The target is a YCII-related domain-containing protein from Kribbella. The site is mostly helical, with a short stretch of loop at its edge, and the binder is a nanobody. Nothing here was measured experimentally: all structures and binding effects are computational predictions.

Target sequence: MAKYLILLTAPDHYNRWNAADETTRDQYLADLAAFTTAVRAHGTLHAVLPLLPTEPPTDLHGAYLVDLPDHSTADNLTKLLPSPCEIRECQDVGIPITA

Starting nanobody: QVQLVESGGGLVQAGGSLRLSCAASGFTASSDVMWWYRQAPGKEREWVAAIDWSNGYTWYADSVKGRFTISRDNAKNTVYLQMNSLKPEDTAVYYCNVRDYEVLVAMARYWGQGTQVTVSA

Co-folded model of the target and the binder:
């Protein structure tokens, strides 16, 4: 098991979300649920981190903190996400993430 | 454009099996994920299983894990859903879909017309 930070990066995400209709938003959320289900099947979902927009805007709009067996598993599972993402392995420094 | 045609649905008794097919055209297999969704009467669509077209990696919803198997035949551009140990709760219209890759961050998908699966008690 290793810990990964999965960064959701999409151009103009907040404007696209605000312009989307209910059916489109529901499908987006269903894709996120498929991803979190798959994470729980292969490891642990520690955090779901939807981010507020910034000024000036950036492409980063969310993150997940997960435990998964390896980077290859993370590569495969993140294909379920409805957003491009960057996968970063976390350094183990012995600091617990549970409250 | 992308076209998806589901087939193989029908009426089956509980404990029985069915194999669904989704024939696809108009998309590249190298980076696509193909999903099966289902929609029961009066409920929202829910995902069931998915397969990475390029490497064959599979994902399953908890409700079907161990009973359903998704597979592919790249030569026929077809994805299959083998459904075993069927329960009345599996009764739904089953759809396959893929994302619209022309809009990378879009939430749009191409859907088939669906195939009905009915599981009698």
């Amino acid at each position: 098991m290793a810990k990964y930070l999965i960064l959701l990066t999409a151009p103009d995400h907040y404007n696209r979300w605000n312009a989307a209709d209910e059916t489109t938003r529901d499908q987006y959320l269903a894709d996120l649920a498929a991803f979190t289900t798959a994470v729980r099947a292969h490891g642990t979902l520690h955090a779901v981190l939807p981010l507020l927009p910034t000024e000036p805007p950036t492409d980063l709009h969310g993150a997940y903190l997960v435990d998964l067996p390896d980077h290859s598993t993370a590569d495969n599972l993140t294909k379920l996400l409805p957003s491009p993402c960057e996968i970063r392995e976390c350094q183990d420094v012995g600091i617990p993430i549970t409250a | 454009q992308v076209q998806l045609v589901e087939s193989g649905g029908g009426l089956v008794q509980a404990g029985g099996s069915l194999r669904l097919s989704c024939a696809a055209s108009g998309f590249t297999a190298s980076s696509d994920v193909m999903w099966w969704y289902r929609q029961a009467p009066g409920k929202e669509r829910e995902w069931v299983a998915a397969i990475d077209w390029s490497n064959g990696y599979t994902w399953y919803a908890d409700s079907v894990k161990g009973r359903f198997t998704i597979s592919r035949d790249n030569a026929k551009n077809t994805v299959y859903l083998q459904m075993n140990s069927l329960k009345p709760e599996d009764t739904a219209v089953y759809y396959c879909n893929v994302r619209d890759y022309e809009v990378l961050v879009a939430m749009a998908r191409y859907w088939g017309q669906g195939t009905q699966v009915t599981v009698s008690a």

Residues are numbered sequentially along each chain, without antibody numbering. In the starting design, the target's Asp31 forms salt bridges with Arg99 and Arg109 of the nanobody's CDR3 and a hydrogen bond with framework Tyr37. The target's Leu80 lies against Trp35 of CDR1 and Trp59 of CDR2, while its Lys79 pairs with Asp52 of CDR2. Each trial mutates the current lead, the best design so far, and is compared with it.

Trial 1 combines Ser54→Arg and Tyr57→His in CDR2 with Val105→Ile in CDR3. Predicted binding is reduced. Tyr57 hydrogen-bonds to the target's His42 and rests on its Asn76 and Leu77, while the other two positions contribute little contact. A smaller, more polar histidine may cover that patch poorly, but the variant has no reliable pose to confirm this.

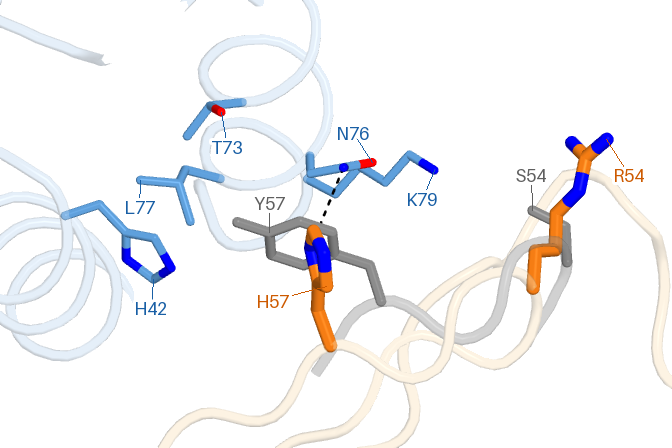
Tyr57→His and Ser54→Arg near the target's His42, Asn76 and Leu77, with old side chains in gray, new ones in orange and target residues in blue. Dashes in these pictures mark polar contacts in a single prediction; the text goes by what most predictions agree on, which may be fewer bonds.

Trial 2 makes Arg99→Lys, Val103→Phe and Val105→Gly in CDR3, and the predicted effect is negative. Both valines only graze the target's Arg16, but Arg99 links the target's Asp31 to the backbone of its Lys79, Leu80 and Leu81. Lysine keeps the charge without the branched guanidinium group that donates hydrogen bonds in several directions. That is a plausible cost, though the new contacts are uncertain.

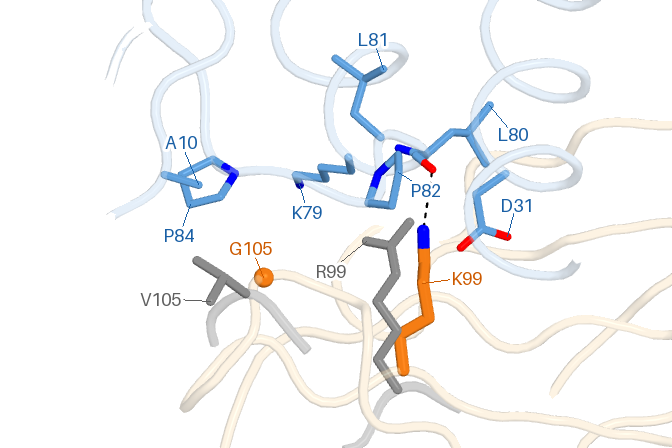
Arg99→Lys and Val105→Gly, with the target's Asp31 and Lys79 through Pro82.

In trial 3, Ser54→Trp, Trp59→Leu and Val103→Thr are computed to be unfavorable. Only Trp59 has substantial contacts to lose, against the target's Asn76, Leu77 and Leu80. The variant cannot be placed with confidence, so lost packing at binder position 59 cannot be separated from added bulk at 54.

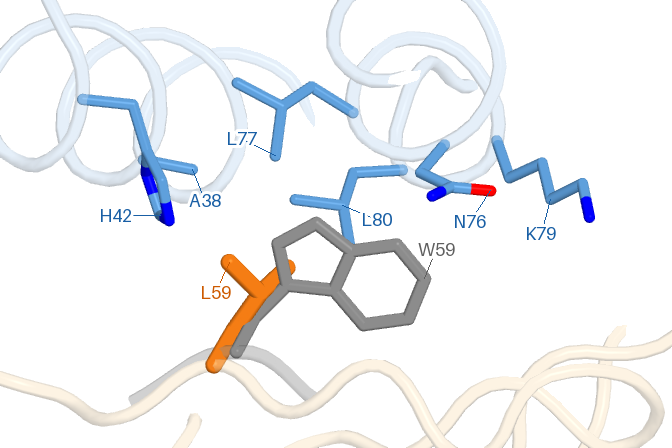
Trp59→Leu beside the target's Asn76, Leu77 and Leu80.

Trial 4 introduces Trp35→Lys, Ser54→Ala and Trp59→Lys, giving what is expected to be a weaker binder. Both tryptophans cover the target's Leu80. No dependable pose emerges, but burying lysine charges against a leucine would probably be costly.

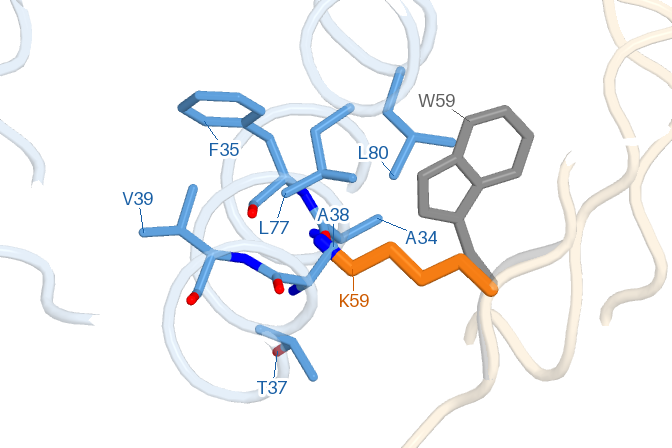
Trp59→Lys, laid onto the current lead's pose, near the target's Ala38, Leu77 and Leu80.

Trial 5 pairs Ser54→His with Arg109→Gly. Predicted binding is reduced. Arg109 lies along the target's Gln27 and forms a salt bridge with its Asp31. Glycine has no side chain for either role and may also loosen CDR3, although the variant's placement is unresolved.

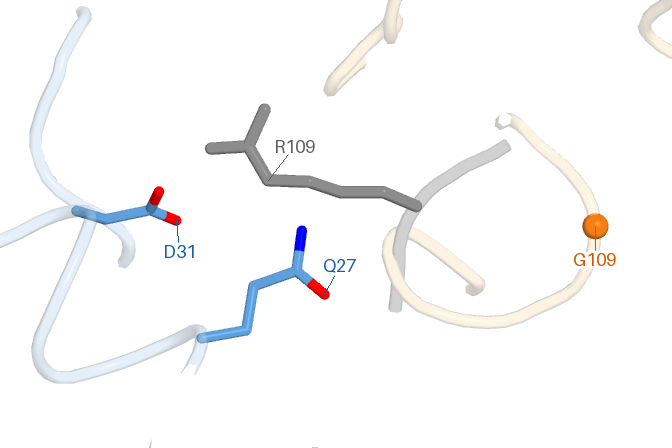
Arg109→Gly, superimposed on the current lead's pose, with the target's Gln27 and Asp31.

Trial 6 changes CDR3 through Arg99→Tyr, Ala106→Val and Met107→Lys, with a negative predicted effect. Tyrosine cannot reproduce the salt bridge to the target's Asp31, and lysine brings a charge where Met107 leans on the target's Thr24 and Tyr28. Either could matter, and the modelled complex is too uncertain to decide.

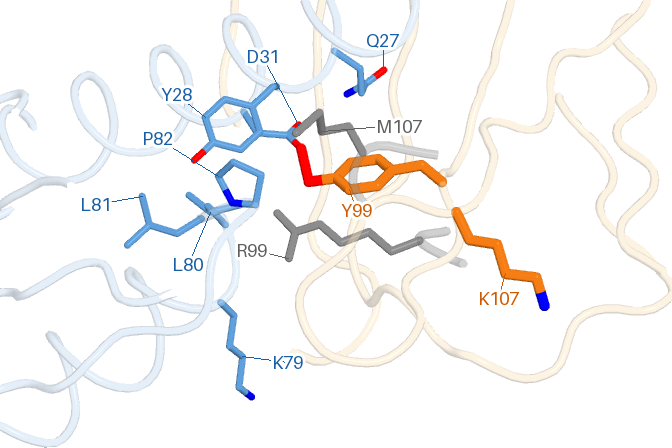
Arg99→Tyr and Met107→Lys among the target's Tyr28, Asp31 and Leu80.

For trial 7, Ser54→Tyr with Tyr57→Asn is computed to be unfavorable. Asparagine is too short to replace the ring that covers the target's Asn76 and Leu77. As in trial 1, this suggests that binder position 57 needs a broad hydrophobic face, but again Ser54 changes too and no trustworthy pose results.

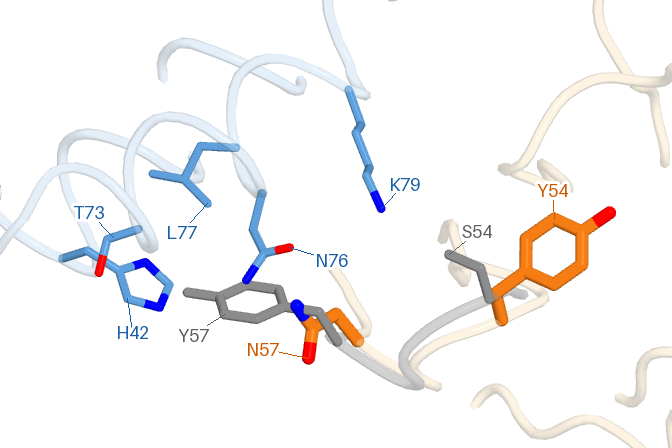
Tyr57→Asn and Ser54→Tyr near the target's His42, Asn76 and Leu77.

Trial 8 makes a single CDR3 mutation, Val103→Ser. Predicted binding is improved, and the variant becomes the current lead. Valine brushes the target's Arg16, whereas serine has no lasting contact. The gains appear elsewhere: the binder's Val33, Tyr101 and Leu104 now meet the target's Lys79, Pro84 and Pro82, respectively, although framework Trp47 leaves the target's Thr37. Replacing a branched hydrophobic residue with a small polar one may let the loop settle differently, so a position can matter without touching the target.

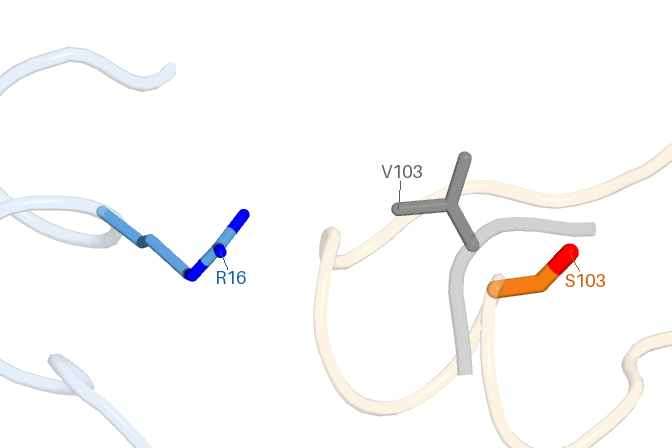
Val103→Ser beside the target's Arg16.

Trial 9 adds Arg99→Ser and Leu104→Phe, and the result is expected to be a weaker binder. Serine cannot span the gap between the target's Asp31 and the backbone around its Leu80. Phenylalanine may also fit less well where Leu104 meets the target's Pro82 and Pro84. Without a reliable pose, both explanations remain inferences.

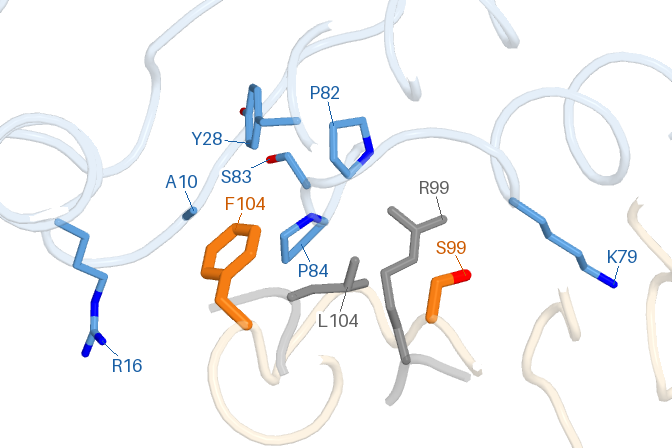
Leu104→Phe and Arg99→Ser, laid onto the current lead's pose, with the target's Lys79, Pro82 and Pro84.

Trial 10 combines Trp59→Val, Tyr101→Asp and Leu104→Glu. Predicted binding is essentially unchanged, so the current lead stays. Val59 keeps contact with the target's Leu80 and trades its Asn76 for Ala38, while the binder's Trp47 regains the target's Thr37. In CDR3, packing against the target's Pro82 and Pro84 disappears, and Glu104 only skims its Arg16. Gains and losses may cancel, but binder position 59 evidently can manage without a large ring.

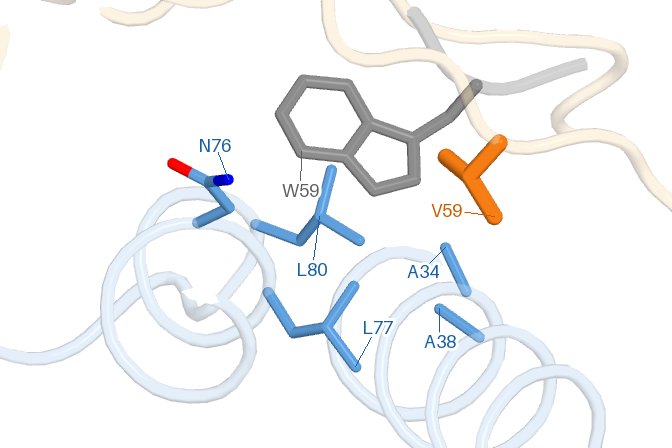
Trp59→Val among the target's Ala38, Asn76 and Leu80.

Trial 11 brings Arg99→Thr, Tyr101→Phe and Arg109→Leu. The predicted effect is strongly negative. Both arginines that pair with the target's Asp31 are gone, and no convincing pose remains. Leaving that carboxylate in the interface without a positive partner would plausibly explain the size of the loss.

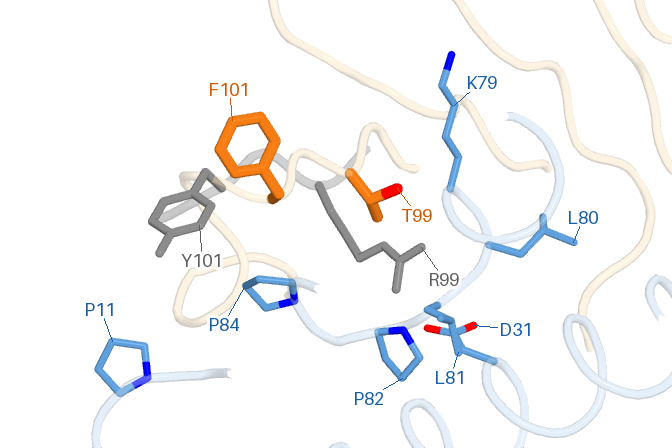
Arg99→Thr and Tyr101→Phe, superimposed on the current lead's pose, with the target's Asp31, Leu80 and Pro84.

In trial 12, Tyr57→Phe, Leu104→Glu and Ala106→Met are computed to be favorable, and all are carried forward. Where Ala106 has no steady contact, the long, flexible methionine reaches the target's Arg16, Trp17, Thr24 and Tyr28. Phe57 gives up the hydrogen bond to the target's His42 but sits against that residue, Asn76 and Leu77, suggesting that the ring matters more than the hydroxyl. Glu104 loses leucine's contacts with the target's prolines, while the binder's Met107 picks up the target's Pro82 and Gln27. Met106 is an attractive explanation, since methionine suits aromatic neighbors, but no variant isolates it.

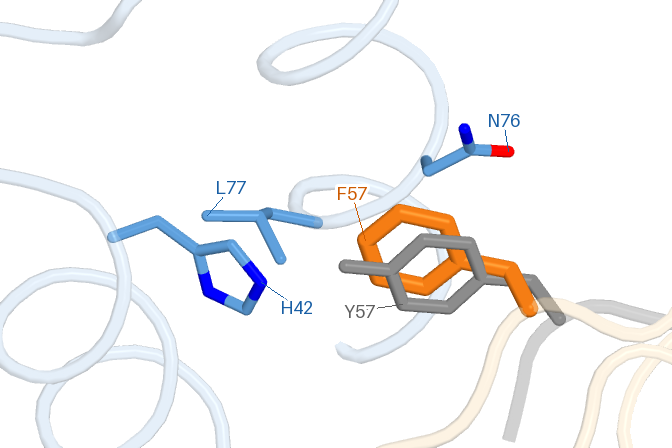
Tyr57→Phe with the target's His42, Asn76 and Leu77.

Trial 13 alters CDR2 with Asp52→Glu, Ser54→Gly and Asn55→Arg. Predicted binding is greatly reduced. Asp52 pairs with the target's Lys79, and Asn55 hydrogen-bonds to its Asn76. Longer side chains may overshoot these partners, and arginine adds positive charge near the lysine, though the new arrangement cannot be established.

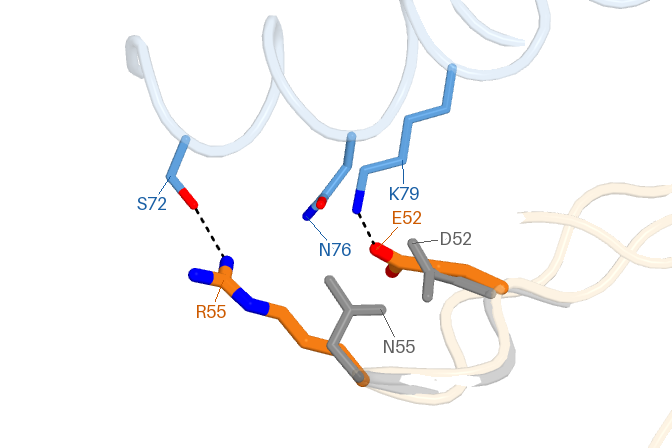
Asn55→Arg and Asp52→Glu near the target's Ser72, Asn76 and Lys79.

Trial 14 tests Trp59→Asp alone, and the variant is expected to be a much weaker binder. Tryptophan covers the target's Asn76, Leu77 and Leu80, and with aspartate the complex has no dependable pose. Because valine is tolerated here in trial 10, smaller size is an unlikely explanation by itself. More probably, a carboxylate pays heavily for shedding water beside the leucines.

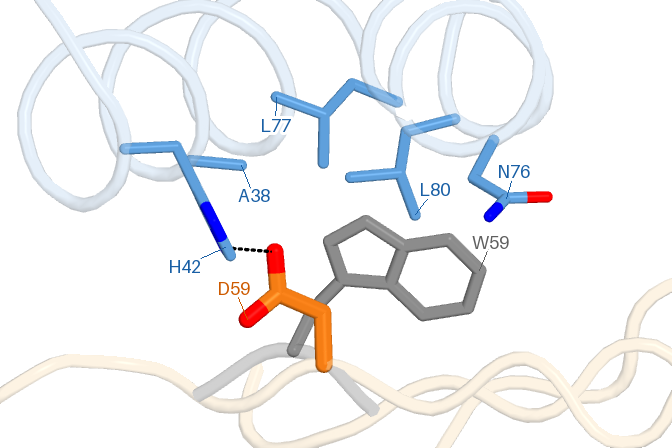
Trp59→Asp beside the target's Ala38, Leu77 and Leu80.

Trial 15 pairs Trp59→Phe with Arg99→Trp, for a strongly negative predicted effect. Phenylalanine preserves hydrophobic character beside the target's Leu80, whereas tryptophan at binder position 99 replaces a charged partner of the target's Asp31 with a bulky neutral ring. The latter seems the likelier cause, though the variant's contacts are unresolved.

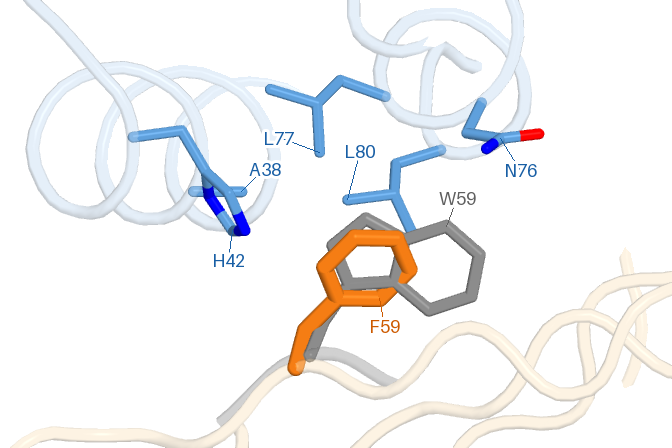
Trp59→Phe near the target's Asn76, Leu77 and Leu80.

Trial 16, with Asp52→Tyr, Arg99→Gly and Met106→His, is computed to be highly unfavorable. It removes salt bridges to the target's Lys79 and Asp31, along with the methionine lying against its Trp17 and Tyr28. With separate parts of the interface disturbed and no reliable pose, the loss cannot be apportioned.

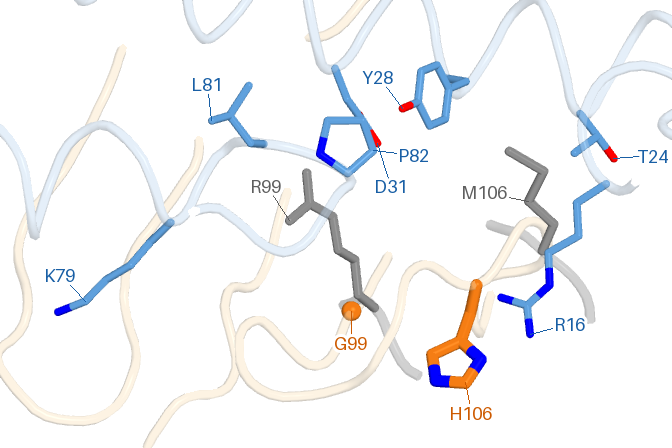
Met106→His and Arg99→Gly with the target's Arg16, Tyr28 and Asp31.

Trial 17 makes Asp52→Gly and Tyr101→Lys, and predicted binding is reduced. Binder position 101 has no steady contact before or after, whereas Gly52 loses the salt bridge to the target's Lys79. The binder's Val33 gains contact with that lysine, but its Tyr37 and Arg109 lose interactions with the target's Gln27. The missing charge pair is the most direct explanation, though it is not tested alone.

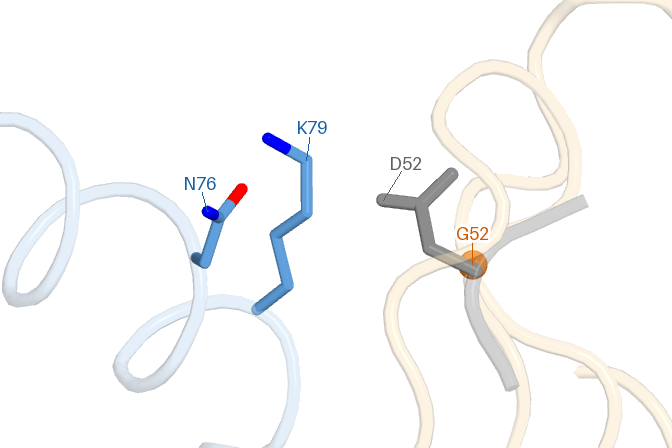
Asp52→Gly beside the target's Asn76 and Lys79.

Trial 18 combines Trp59→Val with Met107→Asn. The predicted effect is positive, and both enter the current lead. Asn107 exchanges methionine's packing against the target's Thr24, Gln27, Tyr28 and Pro82 for a hydrogen bond to its Asp31. Val59 again touches the target's Ala38 and Leu80. Framework Tyr37 and Trp47 gain contact with the target's Ala30, and Trp47 with its Ala33, while Phe57 leaves its Asn76. Smaller side chains may let the framework sit closer to the helix, although neither mutation can take sole credit.

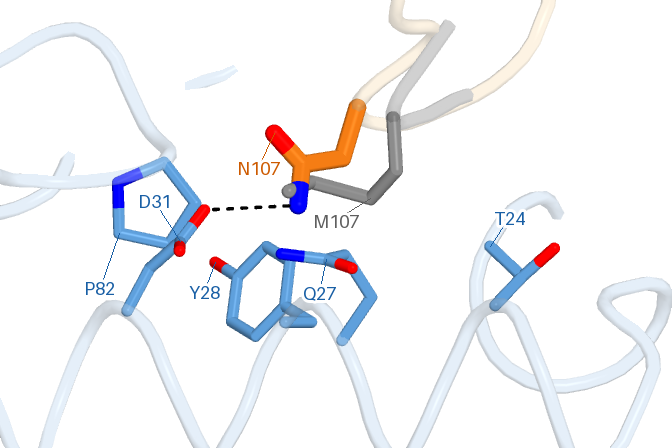
Met107→Asn among the target's Gln27, Tyr28 and Asp31.

Trial 19 makes Val33→Gln in CDR1, which is computed to be unfavorable. Valine only lightly touches the target's Lys79 and Leu80, while glutamine rests on Lys79 and hydrogen-bonds to its backbone. The binder's Phe57 regains the target's Asn76, but Trp47 loses the target's Ala30 and Ala33. The new hydrogen bond may therefore come at the price of a poorer framework fit, and the mutation is not kept.

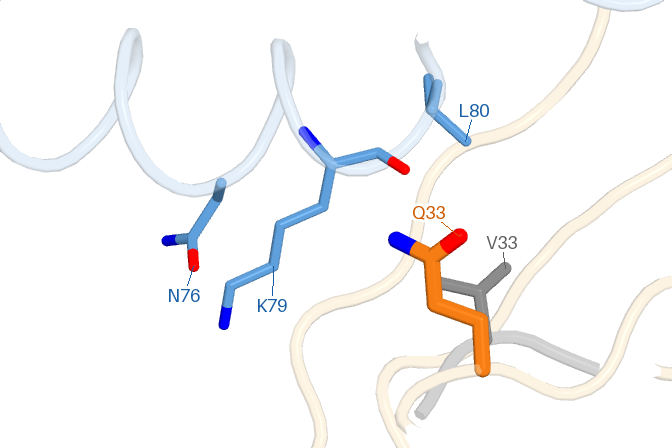
Val33→Gln near the target's Asn76, Lys79 and Leu80.

The best design overall comes from trial 18 and carries Tyr57→Phe, Trp59→Val, Val103→Ser, Leu104→Glu, Ala106→Met and Met107→Asn. Its predicted binding is greatly improved over the start, and its interface is modelled with moderate confidence.

Final nanobody: QVQLVESGGGLVQAGGSLRLSCAASGFTASSDVMWWYRQAPGKEREWVAAIDWSNGFTVYADSVKGRFTISRDNAKNTVYLQMNSLKPEDTAVYYCNVRDYESEVMNARYWGQGTQVTVSA

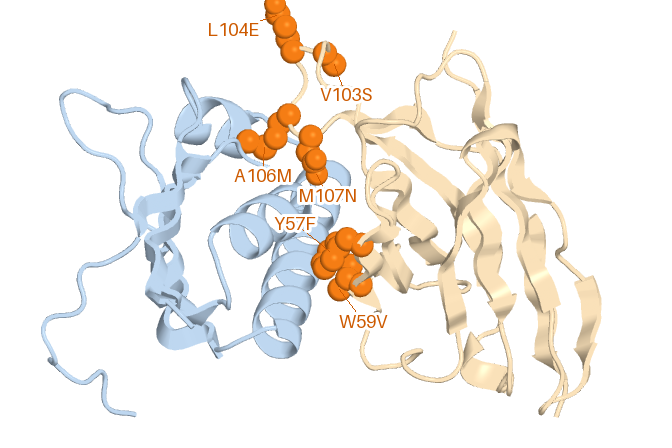
The final complex, with the target in pale blue, the nanobody in pale orange and the mutated side chains as orange spheres.

The predictions favor a binder that surrounds the target's Asp31 with positive charges and hydrogen-bond donors, here Arg99, Arg109, Tyr37 and Asn107. Arg99 looks central because it also holds the target's backbone around Leu80. Every variant replacing it has reduced predicted binding, though each carries other mutations too. In CDR2, the favored designs keep short polar residues, Asp52 and Asn55, opposite the target's Lys79 and Asn76.

Around these polar contacts, the predictions favor hydrophobic side chains that fit closely: the binder's Trp35, Phe57 and Val59 over the patch containing the target's Leu77 and Leu80, its Trp47 against the alanine-rich helix, and its Met106 beside the target's Trp17 and Tyr28. At binder position 103, serine is preferred to valine despite making no steady contact. The predictions argue against charge at binder position 59, removal of the salt bridges and, more tentatively, smaller polar residues at 57. They also disfavor glutamine at 33, whose added hydrogen bond comes with lost packing elsewhere.